Side chains at the interface of a minibinder with TsaE

A phenylalanine on a helix of the target, flanked by acidic residues, is the landmark of this site on TsaE, a tRNA threonylcarbamoyladenosine biosynthesis protein from Legionella geestiana. All the structures and binding effects described here are computed, and none has been measured.

Target sequence: MTTEKYILLDDDAATVQLGVRLVHALNTPALITFTGPIGAGKTTLIRAMLRAHGVSSAIKSPTYTLVESYDCTPCTVHHFDLYRIHDPMELEFIGFREYLGQNAVCLIEWPEHGGGMLGKPDLQVSLEPAGDGRHARMKAESFRGKQILEGLEGGL

Starting binder, 83 residues: DADAEELLRAFRRFFRRFRRFVRENEDSDDDDEPDFDWVDRDFARIADLMRKNGFNDESWRLFRRFRRFLRRHVRLFRESLRQ

This is the structural model for those sequences.
Amino acid sequence: MTTEKYILLDDDAATVQLGVRLVHALNTPALITFTGPIGAGKTTLIRAMLRAHGVSSAIKSPTYTLVESYDCTPCTVHHFDLYRIHDPMELEFIGFREYLGQNAVCLIEWPEHGGGMLGKPDLQVSLEPAGDGRHARMKAESFRGKQILEGLEGGL
Amino acid sequence: DADAEELLRAFRRFFRRFRRFVRENEDSDDDDEPDFDWVDRDFARIADLMRKNGFNDESWRLFRRFRRFLRRHVRLFRESLRQ
């Protein structure tokens, strides 16, 4: 019963491969949070996940709009950047709960600024710089999160 | 709370309009600044409806929180266009 997994990512290519593996291991709905300092690779990993879902357009963190949504039929992927949230109540102003649909994958940077309004994610991903690469720690917070971690171990 | 729910729905529609505005203007050909005047017009429209329908002090506090929030993001986007 895997609730936590730790991976050393030697470079950006390894970060991209983790993104691909995560997309292959998840099912909808999913809420995944990404923590770590600026420059730790959160956006690189999220971009890789969006590419793996089939997004071909330019991908930038939604700095001013807080959320950017991508139609990746059969699912919808929502990328949140909560860096500039001052008060968790502001999630109500953007209609955060409406993004939690049955076919949704929510990828959230800076989840600590959302406070209790986010609830428990399925999976917490923490990135820390480590030399030329980074350490990724993934913690399952739900049964669905445990299934994601199991999918990573099994591979294809 | 029926009033608060109605107000939150109006805020979400307003924020979606702002998101669309950002998407339409972030890659502009760098002419003059896009028209931001609609933002204050939409605030005024919501305030007028709240007056006509007698919304209570808690609803007005919620409106002022939303206005502060949205003005902050409008300012950040406006500043980004000057870079």

That phenylalanine is the target's F93. Around it lie the target's D87, E90, E92 and I94, and further along come loops carrying Y64, T65, L66 and R84. The binder meets this surface with its first and third helices. Mutations are always in the binder, and each mutant is compared with the parent sequence, meaning the best design so far.

V22G removes a first-helix side chain that rests on the target's T65. The modelled interaction gets weaker. Glycine makes no steady contact, and the binder's F15 also loses touch with T65. Lost packing and glycine's poor helix propensity probably both contribute.

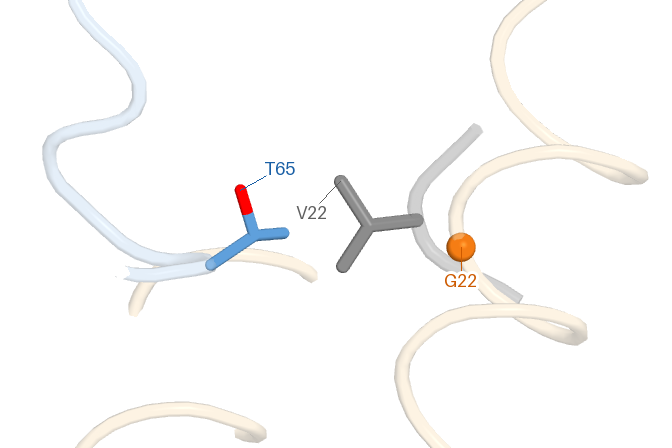
V22G beside the target's T65, with the old side chain gray, the new one orange and target residues blue. Dashes in these pictures mark polar contacts in a single prediction; only those that persist from model to model count as bonds in the text.

R19W and F66T come together. The binder's R19 lies against the target's T65 and V67 and hydrogen-bonds to Y99, while the binder's F66 sits on the target's F93. This mutant is predicted to bind far worse. It has no reliable placement on the target, so neither new contacts nor individual blame can be assigned.

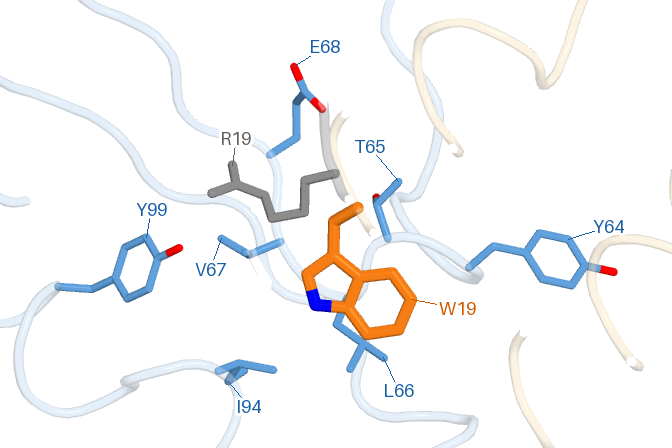
R19W with the target's T65, V67 and Y99.

R65H and F66V alter neighbors on the third helix. Both original residues touch the target's F93, and R65 also contacts M89 and forms a salt bridge with D87. The modelled interface deteriorates sharply. Histidine and valine still reach F93, but the salt bridge and the M89 contact disappear, and the binder's F11 comes away from F93. Shortening both side chains may loosen the enclosure around that ring.

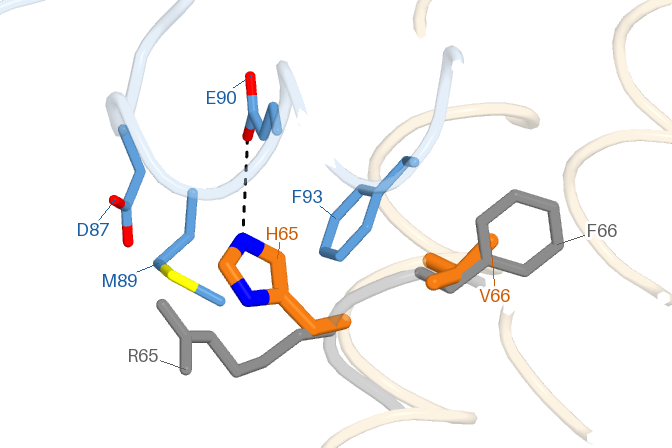
R65H and F66V with the target's D87, M89 and F93.

F77Y and S80N change third-helix residues that lie against the target's Y64. Predicted binding stays about level. Both replacements keep that contact, and N80 adds a hydrogen bond to Y64, which may only replace one otherwise made with water.

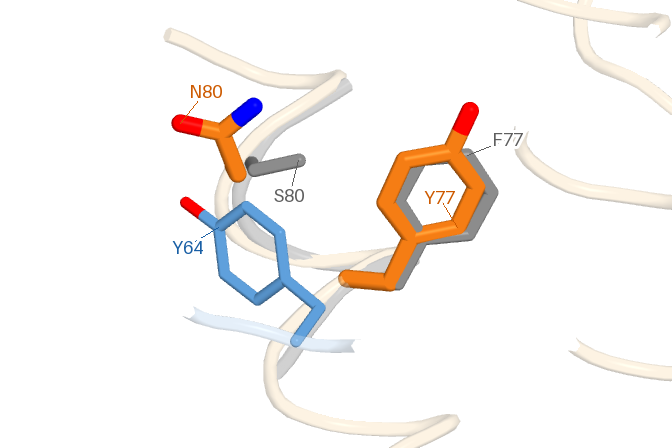
F77Y and S80N around the target's Y64.

F69H replaces a central third-helix ring that touches the target's L66, E90, F93 and I94. The modelled interaction is essentially unchanged. H69 leaves the hydrophobic residues, lying against D87 and E90 and hydrogen-bonding to D87. The binder's H73 gains a hydrogen bond to the target's E90 and contact with R84, while the binder's R12 loses its bonds to E92. The gains and losses seem to cancel.

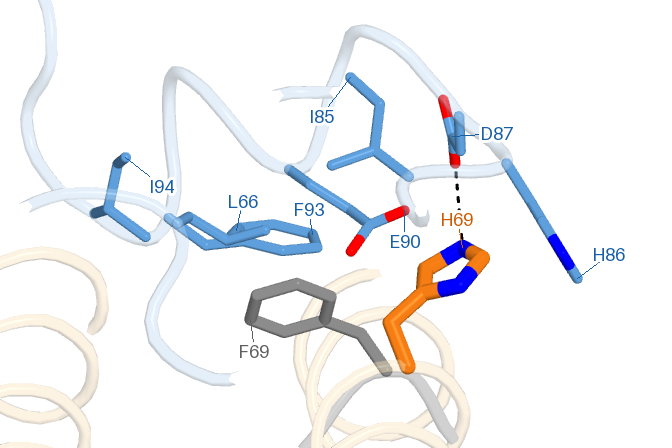
F69H among the target's L66, D87, E90, F93 and I94.

F18D puts a charge in the first helix, where phenylalanine only grazes the target's Y64. The modelled interaction gets much weaker. D18 has no steady target contact, and nearby contacts shift: the binder's F15 leaves T65 and its L76 leaves Y64, while its V22 reaches Y64 and its R19 bonds to the V67 backbone. So slight an original contact hardly explains the drop. F18 may instead support the packing of the binder's own helices.

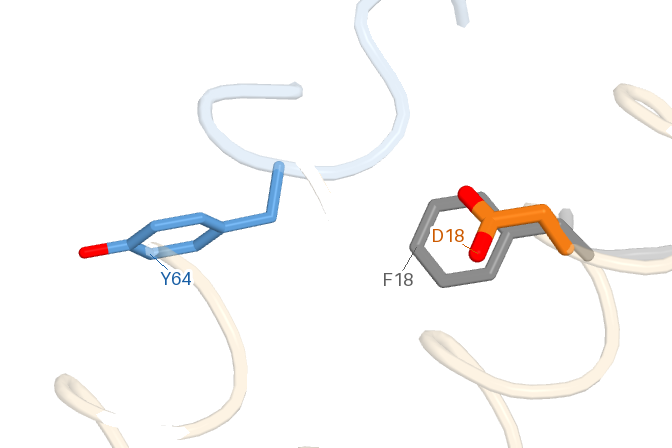
F18D near the target's Y64.

F11Y adds a hydroxyl to a first-helix ring on the target's F93, and R19D reverses the charge of the residue touching T65, V67 and Y99. Together they are predicted to bind much worse. Y11 stays on F93, but D19 keeps only T65, and small contact gains elsewhere do not compensate. Aspartate may be repelled by the target's nearby E68, or the hydroxyl may be awkward to bury.

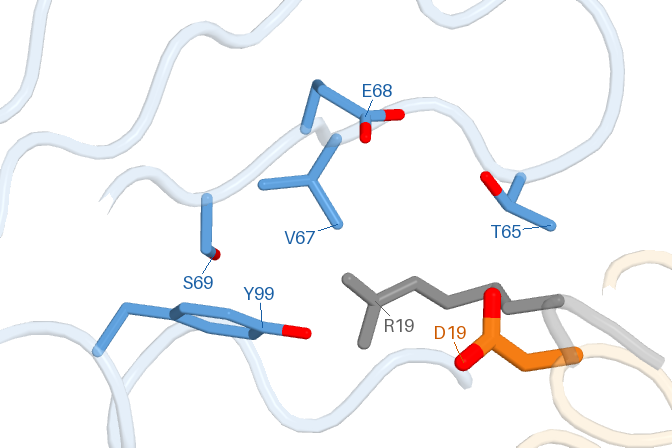
R19D with the target's T65, V67, E68 and Y99.

F15Y modifies the first-helix ring lying across the target's T65, L66 and I94, while F77L takes a ring away from Y64. The modelled interface deteriorates. Y15 hydrogen-bonds to the T65 backbone but loses L66, and L77 scarcely reaches Y64. Either loss of nonpolar packing could outweigh the new bond.

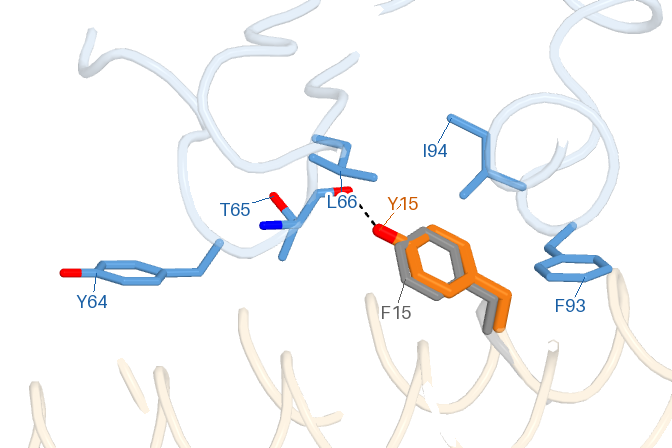
F15Y with the target's T65, L66 and I94.

L62M swaps a third-helix leucine on the target's F93 for a more flexible side chain. There is little change in predicted binding. Methionine only brushes M89 and F93, and the binder's R19 gains a hydrogen bond to the target's V67 backbone. Close packing at position 62 appears dispensable.

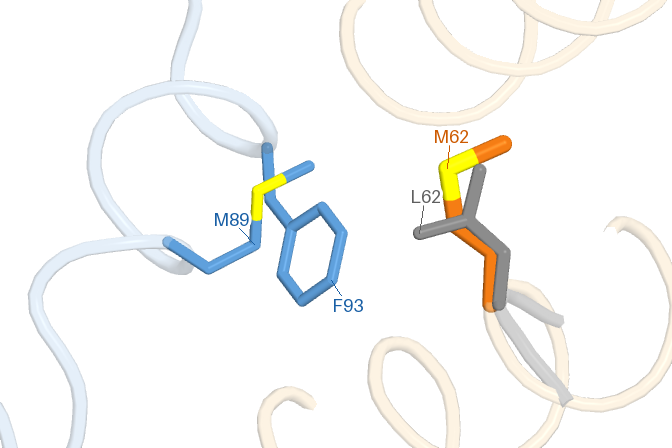
L62M beside the target's M89 and F93.

R65V replaces the arginine touching the target's D87, M89 and F93, and F69Y extends the ring on L66, E90, F93 and I94. This pair weakens the modelled interaction considerably. V65 retains only F93, while Y69 hydrogen-bonds to D87 and gives up L66 and I94. The binder's H73 trades its bond to the target's Y64 backbone for one to E90. Histidine at 69 shifted similarly at no cost, so the cause may be valine, tyrosine's extra bulk, or both.

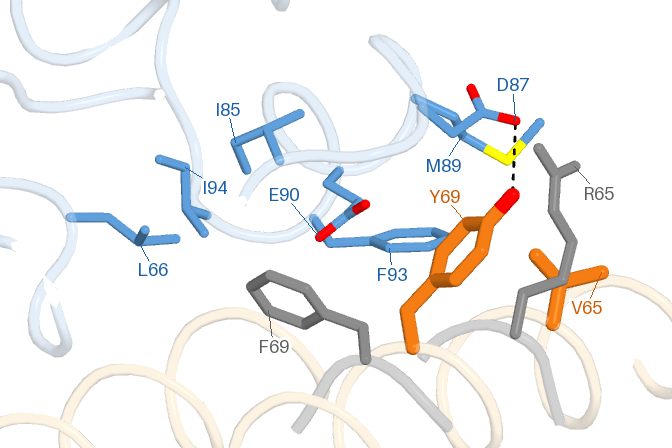
R65V and F69Y with the target's D87, E90, F93 and I94.

L76D introduces an acid in the third helix, where leucine sits against the target's Y64 and R84. The modelled interface improves. Aspartate keeps both contacts and forms a salt bridge with R84, the likely source of the gain. The binder's H73 also settles against R84, releasing the Y64 backbone. L76D becomes part of the parent sequence.

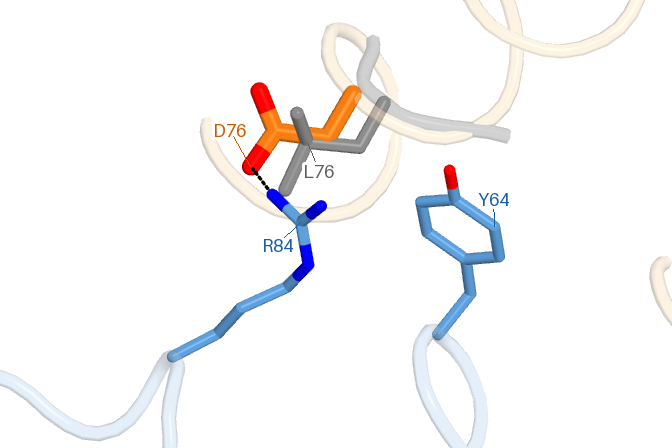
L76D with the target's Y64 and R84.

R65K keeps the positive charge of the arginine that pairs with the target's D87 and touches M89 and F93. The mutant is predicted to bind about as well as the parent sequence. Lysine contacts only F93, so the salt bridge looks optional. Its loss alone probably does not explain the earlier drops with histidine and valine.

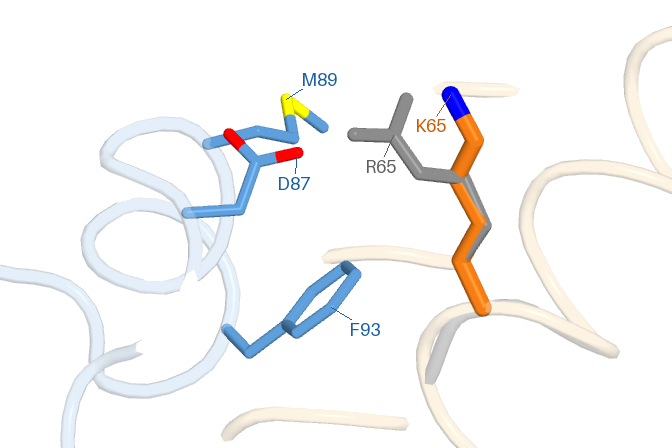
R65K with the target's D87, M89 and F93.

R72Y and D76F replace charged third-helix residues with aromatic ones. R72 bonds to the target's R84 backbone, rests on H86 and pairs with E90, while D76 touches Y64 and pairs with R84. The modelled interaction holds steady. Both salt bridges go, but Y72 hydrogen-bonds to R84 and lies against R84 and H86, and F76 covers T63, Y64 and R84. Broader packing plausibly makes up for the charge pairs. The parent sequence keeps R72 and D76.

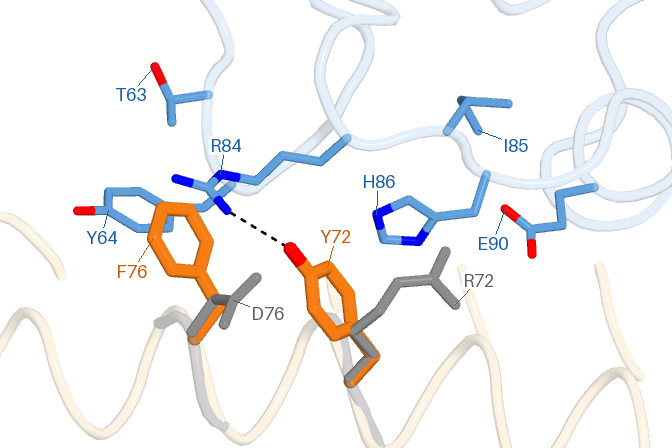
R72Y and D76F with the target's T63, Y64, R84, H86 and E90.

R12Y replaces a first-helix arginine that forms salt bridges with the target's E92 and E98, bonds to the E92 backbone and touches G95. It comes with F66Y, at a ring on the target's F93. The mutant is predicted to bind worse. Y66 keeps its contact, whereas Y12 merely rests on I94 and G95. Losing the positive charge beside the glutamates is a likely cause, although the hydroxyl at 66 may contribute.

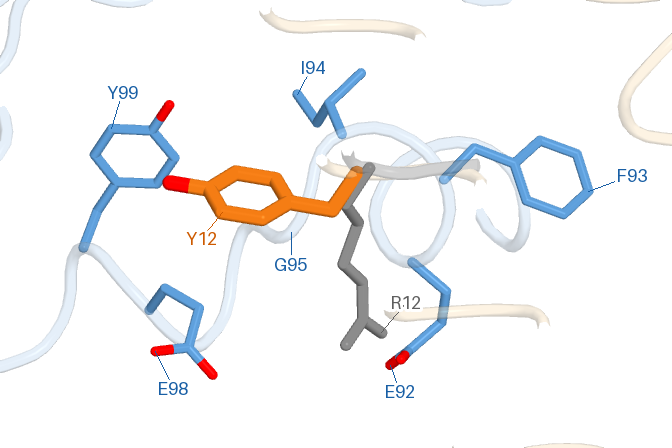
R12Y with the target's E92, I94, G95 and E98.

F11L and F15R remove the first-helix rings that meet the target's F93 and its T65, L66 and I94, respectively. The modelled interface deteriorates badly. L11 has no steady contact, and R15 bonds to the T65 and I94 backbones but loses L66. The binder's L8 also leaves F93, and its R12 loses G95 and the E92 salt bridge. The helix probably needs nonpolar bulk here to stay seated.

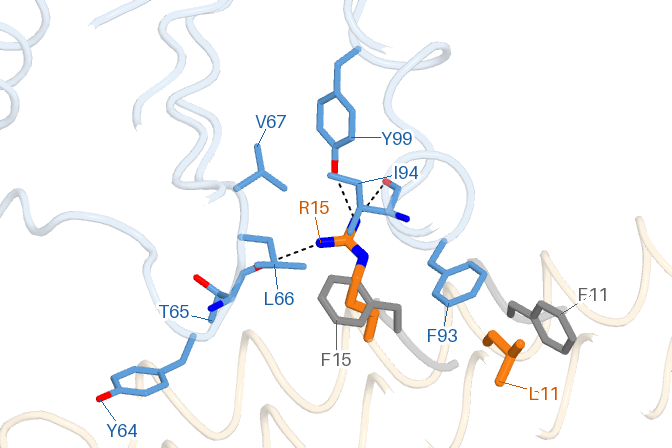
F11L and F15R with the target's T65, L66, F93 and I94.

A4R lengthens a residue near the binder's N-terminus that has no steady target contact. Predicted binding hardly moves. Arginine just skims the target's M89, apparently too peripheral a contact to matter.

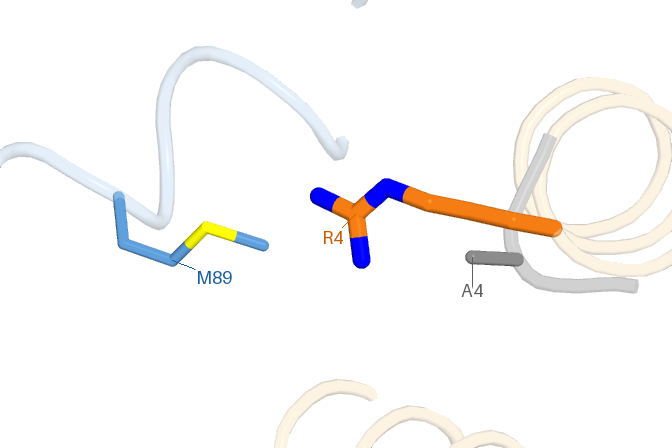
A4R near the target's M89.

R19Q removes the charge from the residue touching the target's T65, V67 and Y99, and H73L replaces a third-helix histidine lying against L66 and R84. The modelled interaction gets stronger. Q19 gives up V67 and Y99 but stays on T65 and hydrogen-bonds to its backbone, while the binder's F15 slips off T65. L73 keeps the histidine's partners. Glutamine may fit the loop backbone well, and leucine may suit the target's L66 better, but their contributions cannot be separated. Both mutations are kept.

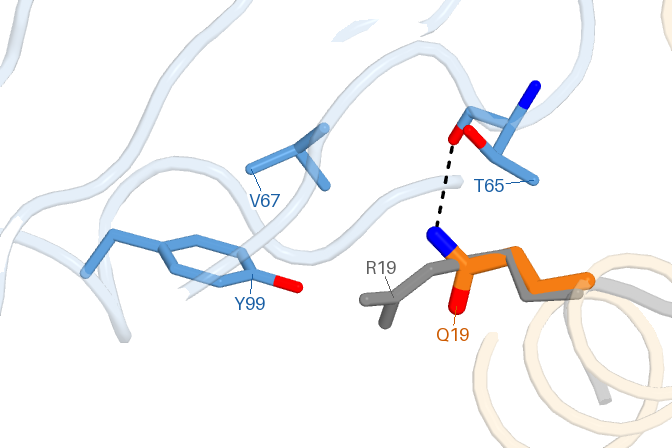
R19Q with the target's T65, V67 and Y99.

The best design overall therefore carries R19Q, H73L and L76D. It is predicted to bind far better than the start, and its interface is modelled with confidence. The model also shows salt bridges from the binder's unchanged R23 and D27 to the target's E68 and K60, respectively.

Final binder: DADAEELLRAFRRFFRRFQRFVRENEDSDDDDEPDFDWVDRDFARIADLMRKNGFNDESWRLFRRFRRFLRRLVRDFRESLRQ

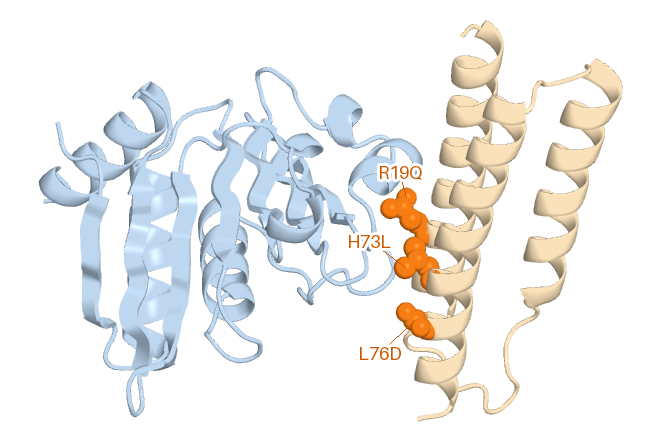
The final complex, with the target pale blue, the binder pale orange and side chains that differ from the start as orange spheres.

The predictions favor a nonpolar enclosure for the target's F93, L66 and I94, built from the binder's L8, F11, F15, L62, F66 and F69. Every mutant that changes F11, F15 or F66 fares worse, although each has a second mutation. Position 62 tolerates methionine and position 69 histidine. The binder's V22 on the target's T65 is worth keeping, as is F18 despite its slight contact.

Around that center, the predictions favor arginine at binder position 12 facing the target's E92 and E98, and a long basic side chain at 65. Near the target's R84, they favor aspartate at 76 with arginine at 72, though an aromatic pair does about as well. Glutamine at 19 with leucine at 73 suits the target's T65 and L66, and phenylalanine or tyrosine at 77 suits Y64. They argue against glycine at 22, aspartate at 18 and, less certainly, tryptophan or aspartate at 19. Above all, they discourage giving up hydrophobic packing on the assumption that a new hydrogen bond will repay it.